A binder for this site on a bacterial cyclic nucleotide-binding domain-containing protein, from Bacteroidota, faced a mixed chemical problem. The surface offered aromatic and aliphatic groups, which favor burial, alongside charged groups, which are costly to take out of water without a partner.

The target sequence: MSQLLINHIKKTIDVSEKEMEYIMTFFVSETFKKKDFIIRENDKVAHIYFILSGLVKLAVTDRDANEHIISFATADWWETDYQAFYTQTRATQSLKCIEKTDVLKLSYEGYHQMQKEVPAMTHFFLHKAVNGHISNQRRIFSLITLS

The starting minibinder, 94 residues long: DRRRSVFKFEFELNEFLQEIVTLIDKLDDDDDDDKKDDEKQLKKVFSQAFKLVRNNDGDDNNDDIKHQLPILAHLYRRVFKDDDADKIKLKFLR

A model of the two together, with the target as the first chain:
């Protein structure tokens, strides 16, 4: 039972204690060592990850083998290759641990079953997706309106 | 170029974060003499990063700032004692 994830979910939705206990059964803990890849480019991406502790980087490698870091993520954040996860295609990004990292992972199947059985979680994930979209639009607007 | 000014802040902070991670990795591998030089450089980079954040003083609606500040705080706490982190009272460090 992860209090960090429970608190994180409660910021957006209100569910009963029994519903929250059921939600938590869909998550599996995993520990990664420093320099471990959670996702490698061209992996099948079967999970999304909620970070309990540690630090990860999301990156792409270009044709010249140069790494380009898209973002860092730490505790209380979700991370995955969302395009690969949502569409069940191969990863185009890597997710690598900069230090020892503990996560809770949610499978593609669990993601859908959880929402079917606890519809409030659909609102939760929609809220996350909408906030992500707004953030990306803000970045695009900044790019377009430079100078 | 006005486009450069918007990207400059976001780019510079990300560059500082990447430099900090690199120096932390070097510290883990350093002998005692190199460690002192790398610790000095690391303190300098943190000072520059915190100054950059302070000068942009809490655009609360900037998601890149909100995301990067917890990362910066995490890295700072990893390198320095908790007491030092508490003494640096940026409104964005938790």
């Amino acid at each position: 039972m992860s209090q960090l994830l429970i608190n994180h979910i409660k910021k957006t939705i209100d569910v009963s204690e029994k519903e929250m206990e059921y939600i938590m059964t869909f998550f599996v803990s995993e520990t990664f060592k420093k320099k471990d890849f959670i996702i490698r480019e061209n992996d099948k991406v079967a999970h999304i990850y909620f970070i309990l502790s540690g630090l990860v980087k999301l990156a792409v490698t270009d044709r010249d083998a140069n790494e380009h870091i898209i973002s860092f993520a730490t505790a209380d954040w979700w991370e995955t290759d969302y395009q690969a996860f949502y569409t069940q295609t191969r990863a185009t990004q890597s997710l690598k641990c900069i230090e020892k990292t503990d996560v809770l992972k949610l499978s593609y199947e669990g993601y859908h079953q959880m929402q079917k059985e606890v519809p409030a979680m659909t609102h939760f994930f929609l809220h996350k997706a909408v906030n992500g979209h707004i953030s990306n639009q803000r970045r695009i607007f900044s790019l377009i309106t430079l100078s | 170029d006005r486009r450069r000014s918007v990207f400059k802040f976001e780019f510079e902070l990300n560059e500082f974060l990447q430099e900090i991670v690199t120096l932390i990795d070097k510290l883990d591998d350093d002998d005692d003499d190199d460690k002192k030089d790398d610790e000095k450089q690391l303190k300098k980079v943190f000072s520059q990063a915190f100054k950059l954040v302070r000068n942009n003083d809490g655009d609360d609606n900037n998601d890149d700032i909100k995301h990067q500040l917890p990362i910066l705080a995490h890295l700072y706490r990893r390198v320095f004692k908790d007491d030092d982190a508490d003494k640096i009272k940026l409104k964005f460090l938790r």

All structures and outcomes here came from computation, with nothing measured in an assay. The starting design, our first baseline, met the target through its first and third helices. Each mutant was made from the baseline of the moment and compared with it.

## Mutant 1

R3K+N61S+I71L+R78N ranked far worse and was discarded. Binder Arg3, in helix 1, had rested on target Leu146, while loop residue Asn61 had no regular partner. In helix 3, Ile71 had covered the target's patch around Leu55 and Phe72, and Arg78 had paired with target Glu99. The mutant could not be placed reliably, so no single mutation could be blamed.

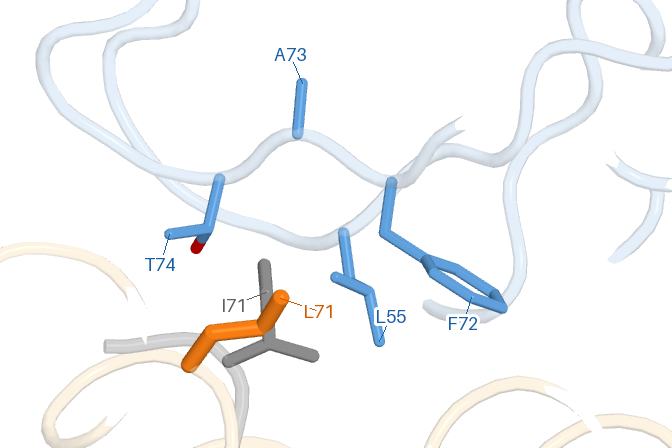
I71L beside target Leu55, Phe72, Ala73 and Thr74, with the old side chain gray, the new one orange and the target's residues blue. Each close-up shows one of several predicted models, with close polar atoms joined by dashes; the text goes by what most predictions agree on, which may be fewer bonds.

## Mutant 2

D84A left predicted binding about the same and was not kept. This binder loop position had no lasting target contact as either aspartate or alanine. Contacts shifted elsewhere without net benefit.

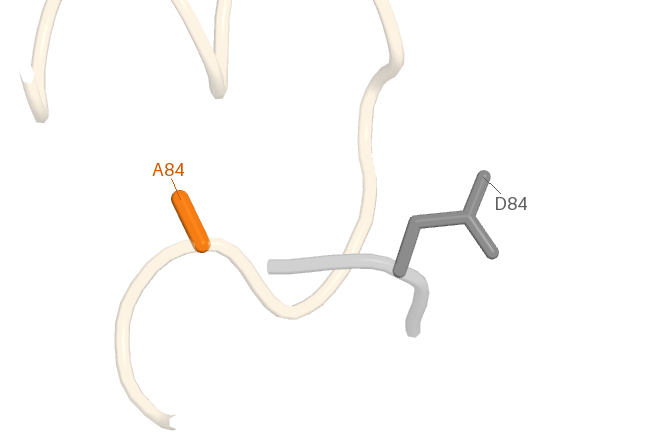
D84A, with the old binder overlaid on the new pose and no target residue near enough to draw.

## Mutant 3

With D1E+D28F+L75A, the modelled interaction got far weaker, and the baseline stayed. Binder Asp1 had only grazed the target, but Asp28 in helix 1 had formed a salt bridge with target Lys34, and Leu75 in helix 3 had leaned on target Leu55. Removing a charge and shrinking a hydrophobic side chain could both have hurt, though no dependable pose emerged to check.

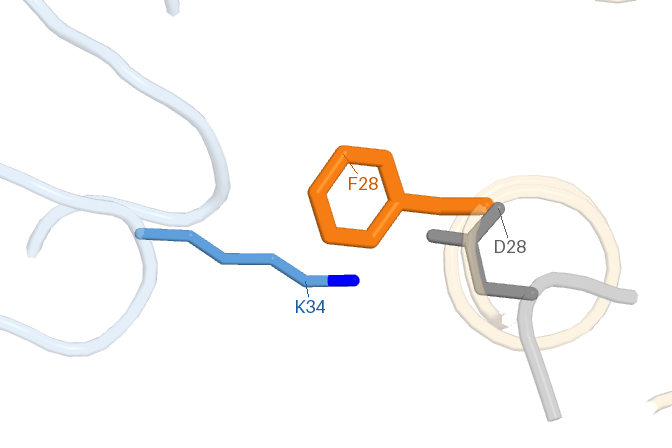
D28F near target Lys34, with the mutant overlaid on the earlier pose.

## Mutant 4

V6P+H67M+R78D was far less likely to bind, by the model, and was dropped. Binder Val6 had touched target Leu146, and His67 in helix 3 had lain against target Trp77. Proline may have disrupted helix 1, and Asp78 may have repelled target Glu99. Without a trustworthy pose, both remained guesses.

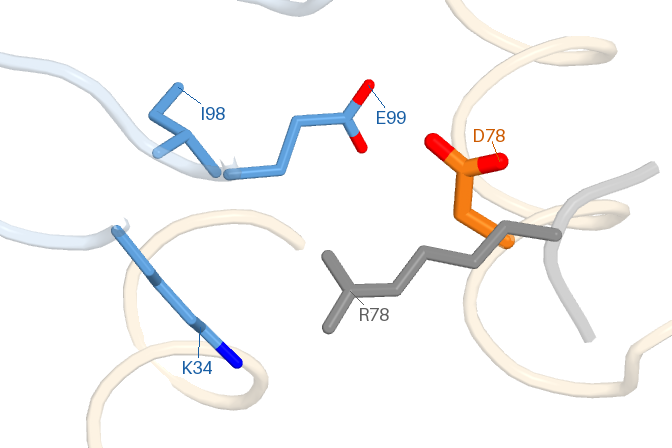
R78D with target Lys34, Ile98 and Glu99.

## Mutant 5

D64E ranked level with the baseline and was set aside. In binder helix 3, the aspartate had skimmed target Arg139, and the longer glutamate merely skimmed target Ser135 and Arg138. Neither acid formed a salt bridge.

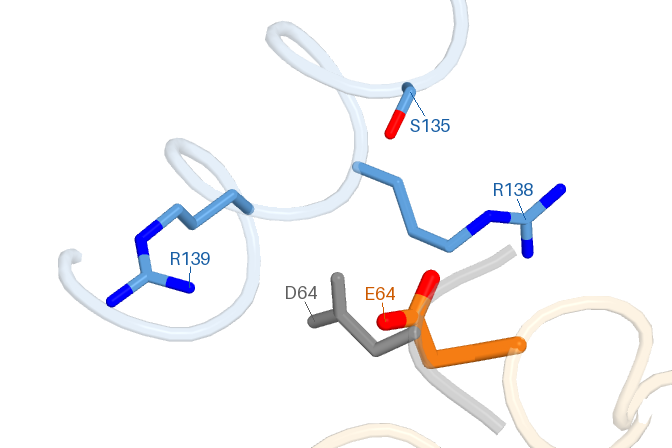
D64E with target Ser135, Arg138 and Arg139.

## Mutant 6

R2K+D31K+I71V+H74V made little difference to predicted binding and was not retained. Neither new lysine engaged the target. In binder helix 3, Val71 kept most of the isoleucine's packing, while Val74 still met target Leu55 but lacked the histidine's hydrogen bond to target Glu99. Binder Arg78 also lost its salt bridge there, so this polar pairing seemed dispensable.

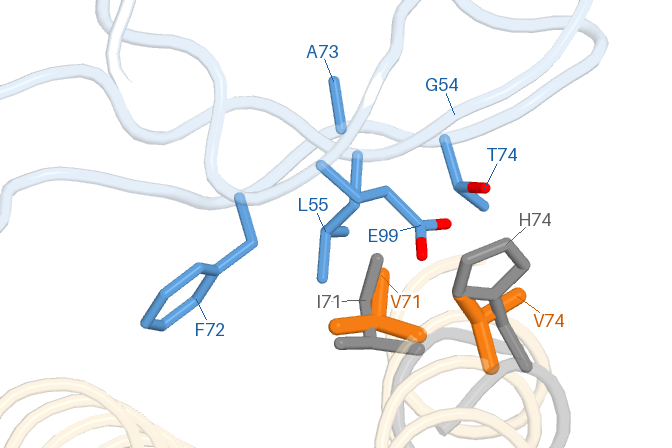
I71V+H74V around target Leu55, Phe72, Thr74 and Glu99.

## Mutant 7

D25E was predicted to bind far better and became the baseline. In binder helix 1, Asp25 had paired with target Lys34. Glu25 instead bridged to target Lys57 and Lys96 and lay against target Ile98. One extra methylene apparently gave the carboxylate the reach to serve both lysines, outweighing the nearby negative charge of target Glu67 and some packing lost by binder Ile71.

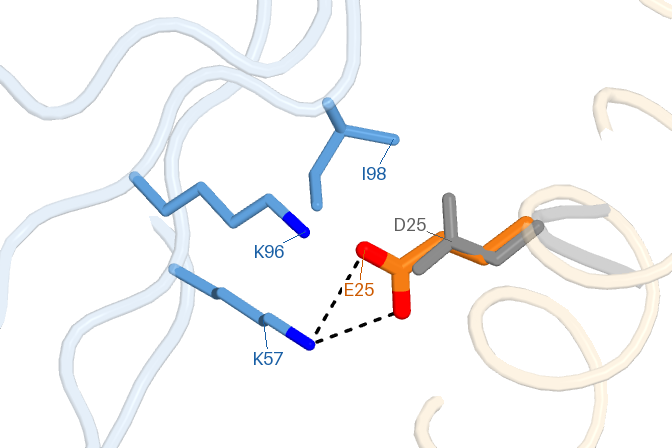
D25E with target Lys57, Lys96 and Ile98, the old binder overlaid on the new pose.

## Mutant 8

L17I+D63E+K81G ranked about the same, so the baseline stood. In binder helix 1, Ile17 sat more firmly on target Phe72 than leucine had, without evident reward. Binder positions 63, in helix 3, and 81, in a loop, stayed clear of the target.

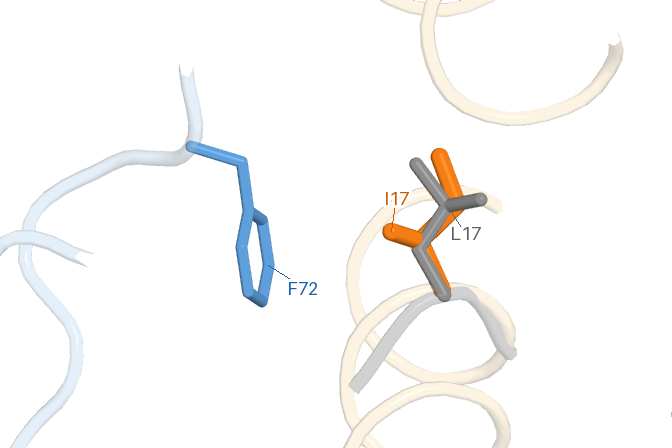
L17I beside target Phe72.

## Mutant 9

F7L+F11Y+N62S was predicted to improve binding and was carried forward. In binder helix 1, Leu7 kept the phenylalanine's contact with target Phe141 but let go of Ser142, and the ring at binder position 11 moved from target Leu143 to Leu146. Loop position 62 still only brushed target Arg138. A better fit against this target helix was plausible, but no mutation was isolated.

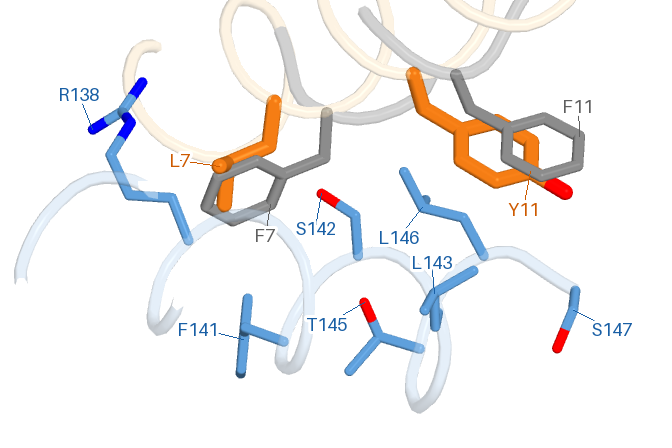
F7L+F11Y along target Phe141, Ser142, Leu143 and Leu146.

## Mutant 10

E10K ranked far worse and was rejected. Glu10, in binder helix 1, had formed a salt bridge with target Arg138, whereas lysine found no stable partner. The reversal probably cost that attraction and brought a positive charge toward the arginine.

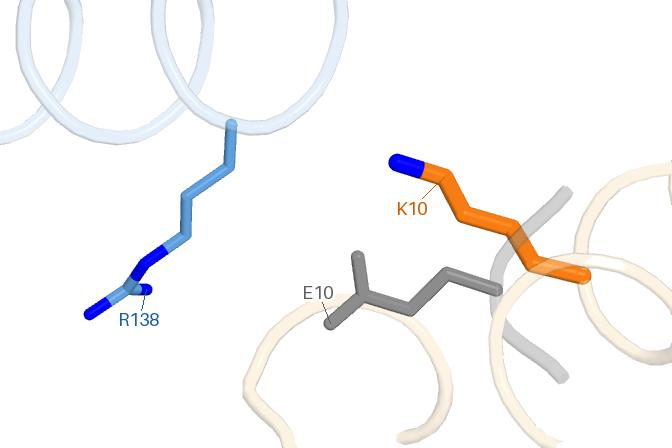
E10K near target Arg138.

## Mutant 11

D28N was predicted to impair binding and was left behind. Binder Asn28 kept the backbone hydrogen bond to target Lys35 and added a hydrogen bond to the backbone of target Ile98, but lost the salt bridge and packing with target Lys34. Since the two side chains are nearly the same size, the missing charge was the likely cause.

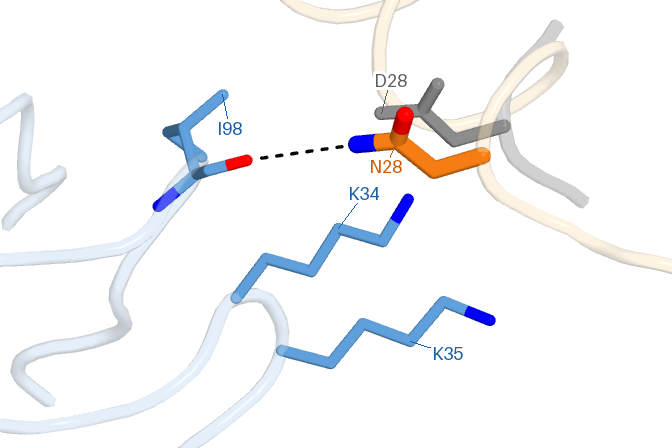
D28N with target Lys34, Lys35 and Ile98.

## Mutant 12

After Q18I, the modelled interaction was essentially unchanged, and the baseline remained. Glutamine and isoleucine both nestled against target Ile69 and Phe72 from binder helix 1. The amide seemed unnecessary, but a more hydrophobic side chain brought no clear gain.

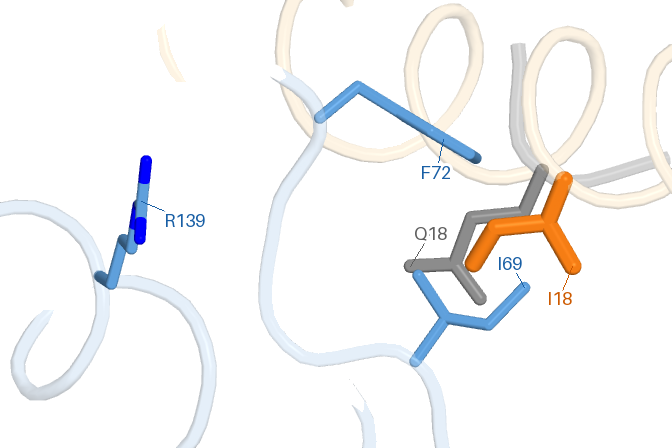
Q18I with target Ile69, Phe72 and Arg139.

## Mutant 13

E10V+N14R+H74P was predicted to bind far worse and was abandoned. Binder Val10 gave up the salt bridge to target Arg138. Arg14, one turn along, gained a hydrogen bond to the backbone of target Ile70 but approached the like charge of target Arg139. Binder Pro74 lost the histidine's hold on target Glu99 and may have distorted helix 3. The failure agreed with E10K, although any of the three could have contributed.

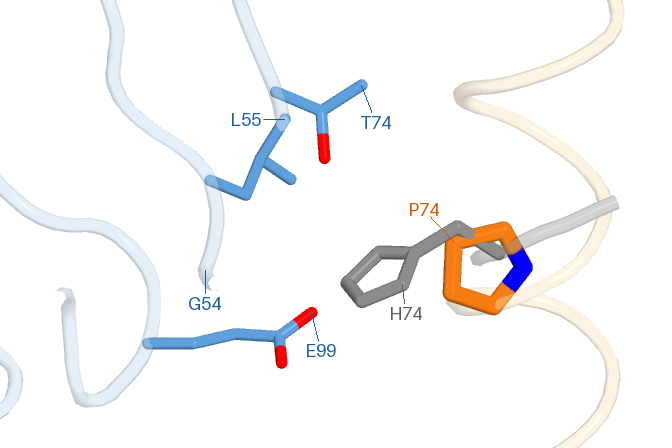
H74P with target Gly54, Leu55, Thr74 and Glu99.

## Mutant 14

D63E+I71V+H74V ranked better and became the baseline. Both binder valines now reached target Leu55, which the outgoing residues had no longer done, while position 74 surrendered its hydrogen bond to target Glu99. Binder Glu63 just grazed target Trp77. Regained hydrophobic contact might explain the gain, but these mutations had all appeared in neutral mutants, so background or combination seemed to matter.

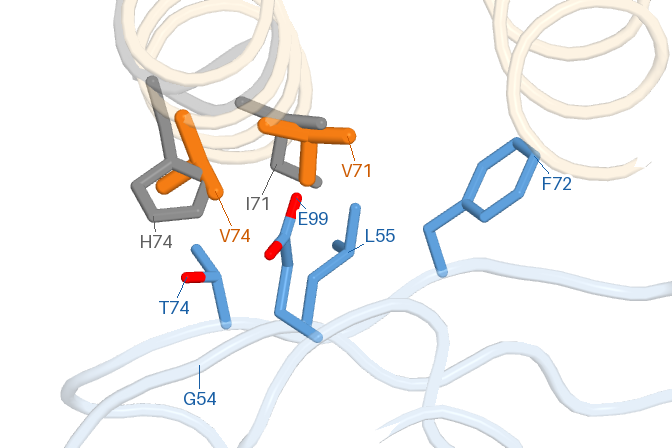
I71V+H74V against target Leu55, Phe72, Thr74 and Glu99.

## Mutant 15

The modelled interaction got weaker with V6E+Y11R+N14D+V74A, which was not kept. The new acids in binder helix 1 made only glancing contacts. Binder Arg11 stayed on target Leu146, as tyrosine had, and added a hydrogen bond to its backbone. Binder Ala74 and Val71 both lost target Leu55, suggesting that alanine was too small, though it was not tested alone.

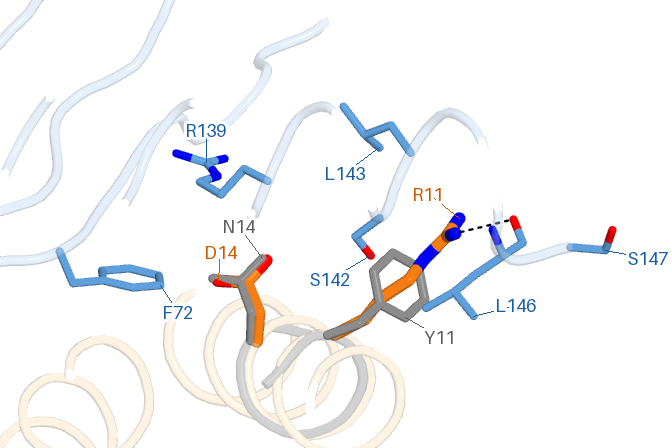
Y11R+N14D with target Phe72, Arg139 and Leu146.

## Mutant 16

Q18I+D34N+P70N+R78M was more likely to bind, by the model, and was adopted. Binder Ile18 kept the same partners, loop position 34 stayed out of contact, and position 70 in helix 3 still only brushed target Thr74. Binder Met78 traded the arginine's salt bridge and hydrogen bond for packing on target Ile98 and Glu99, and removed a positive charge near target Lys34. That relief may have helped, but the gain belonged to the set.

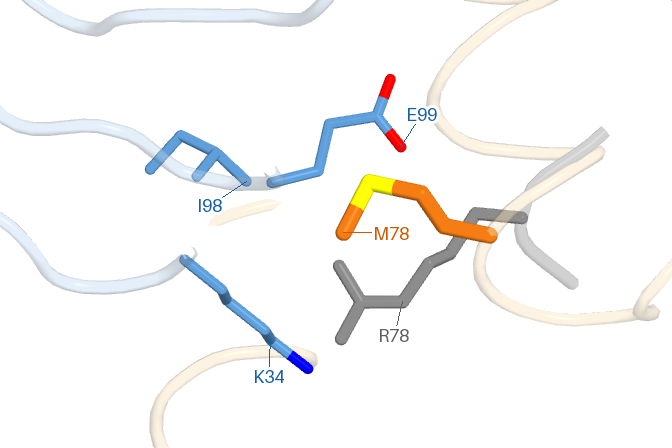
R78M with target Lys34, Ile98 and Glu99.

## Mutant 17

Y11S+I18W+D64Y ranked worse and was declined. Binder Tyr11 had spread over target Ser142, Leu146 and Ser147, a surface that serine scarcely reached. Binder Tyr64 lost the aspartate's hydrogen bond to target Ser135, and Trp18 found no partners beyond the isoleucine's. Either loss could have accounted for the decline.

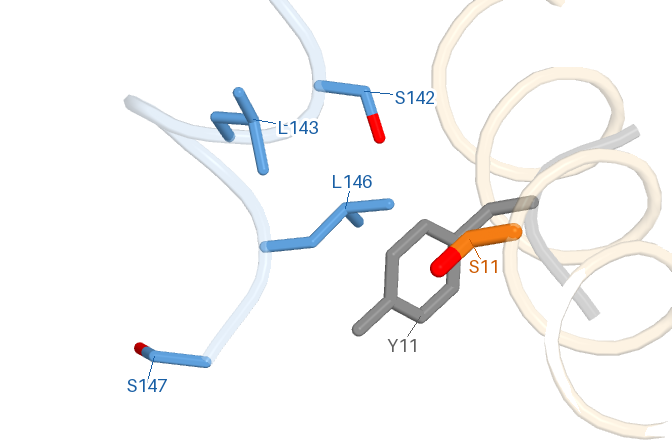
Y11S with target Ser142, Leu143, Leu146 and Ser147.

## What the predictions favored

The best design was mutant 16, which combined D25E, F7L+F11Y+N62S, D63E+I71V+H74V and Q18I+D34N+P70N+R78M. It ranked far better than the start and had a confidently predicted interface.

Its sequence: DRRRSVLKFEYELNEFLIEIVTLIEKLDDDDDDNKKDDEKQLKKVFSQAFKLVRNNDGDDNSEDIKHQLNVLAVLYRMVFKDDDADKIKLKFLR

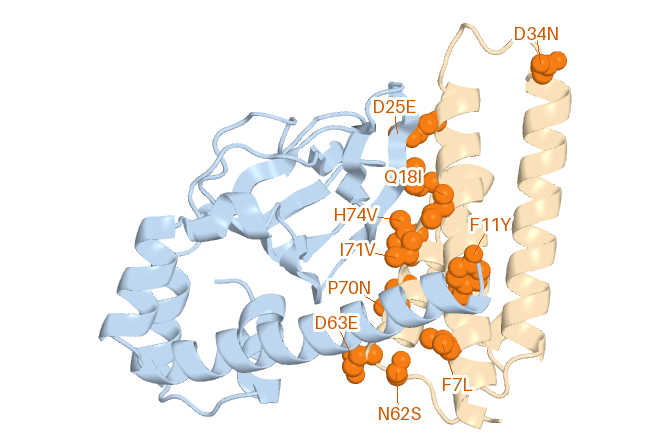
The final complex, with the target pale blue, the binder pale orange and side chains that differ from the start as orange spheres.

The predictions most clearly favored three acids on binder helix 1, each supported by a single mutation: Glu10 for target Arg138, the long Glu25 for target Lys57 and Lys96, and Asp28 for target Lys34.

Evidence for the packing positions came mostly from combined mutations. Binder Leu7 and the broad ring of Tyr11 covered the target helix from Arg138 to Ser147. Aliphatic binder residues 17, 18 and 21 gathered around target Phe72, and Val71, Val74 and Leu75 around target Leu55. Uncharged binder Met78 lay on target Ile98 and Glu99, while binder His67 met target Trp77 and Asp64 hydrogen-bonded to target Ser135.

The predictions argued against reversing the charge at binder position 10, neutralizing position 28 or shortening Glu25. Less certainly, they disfavored prolines at helical positions 6 and 74, and very small side chains at 11, 74 and 75.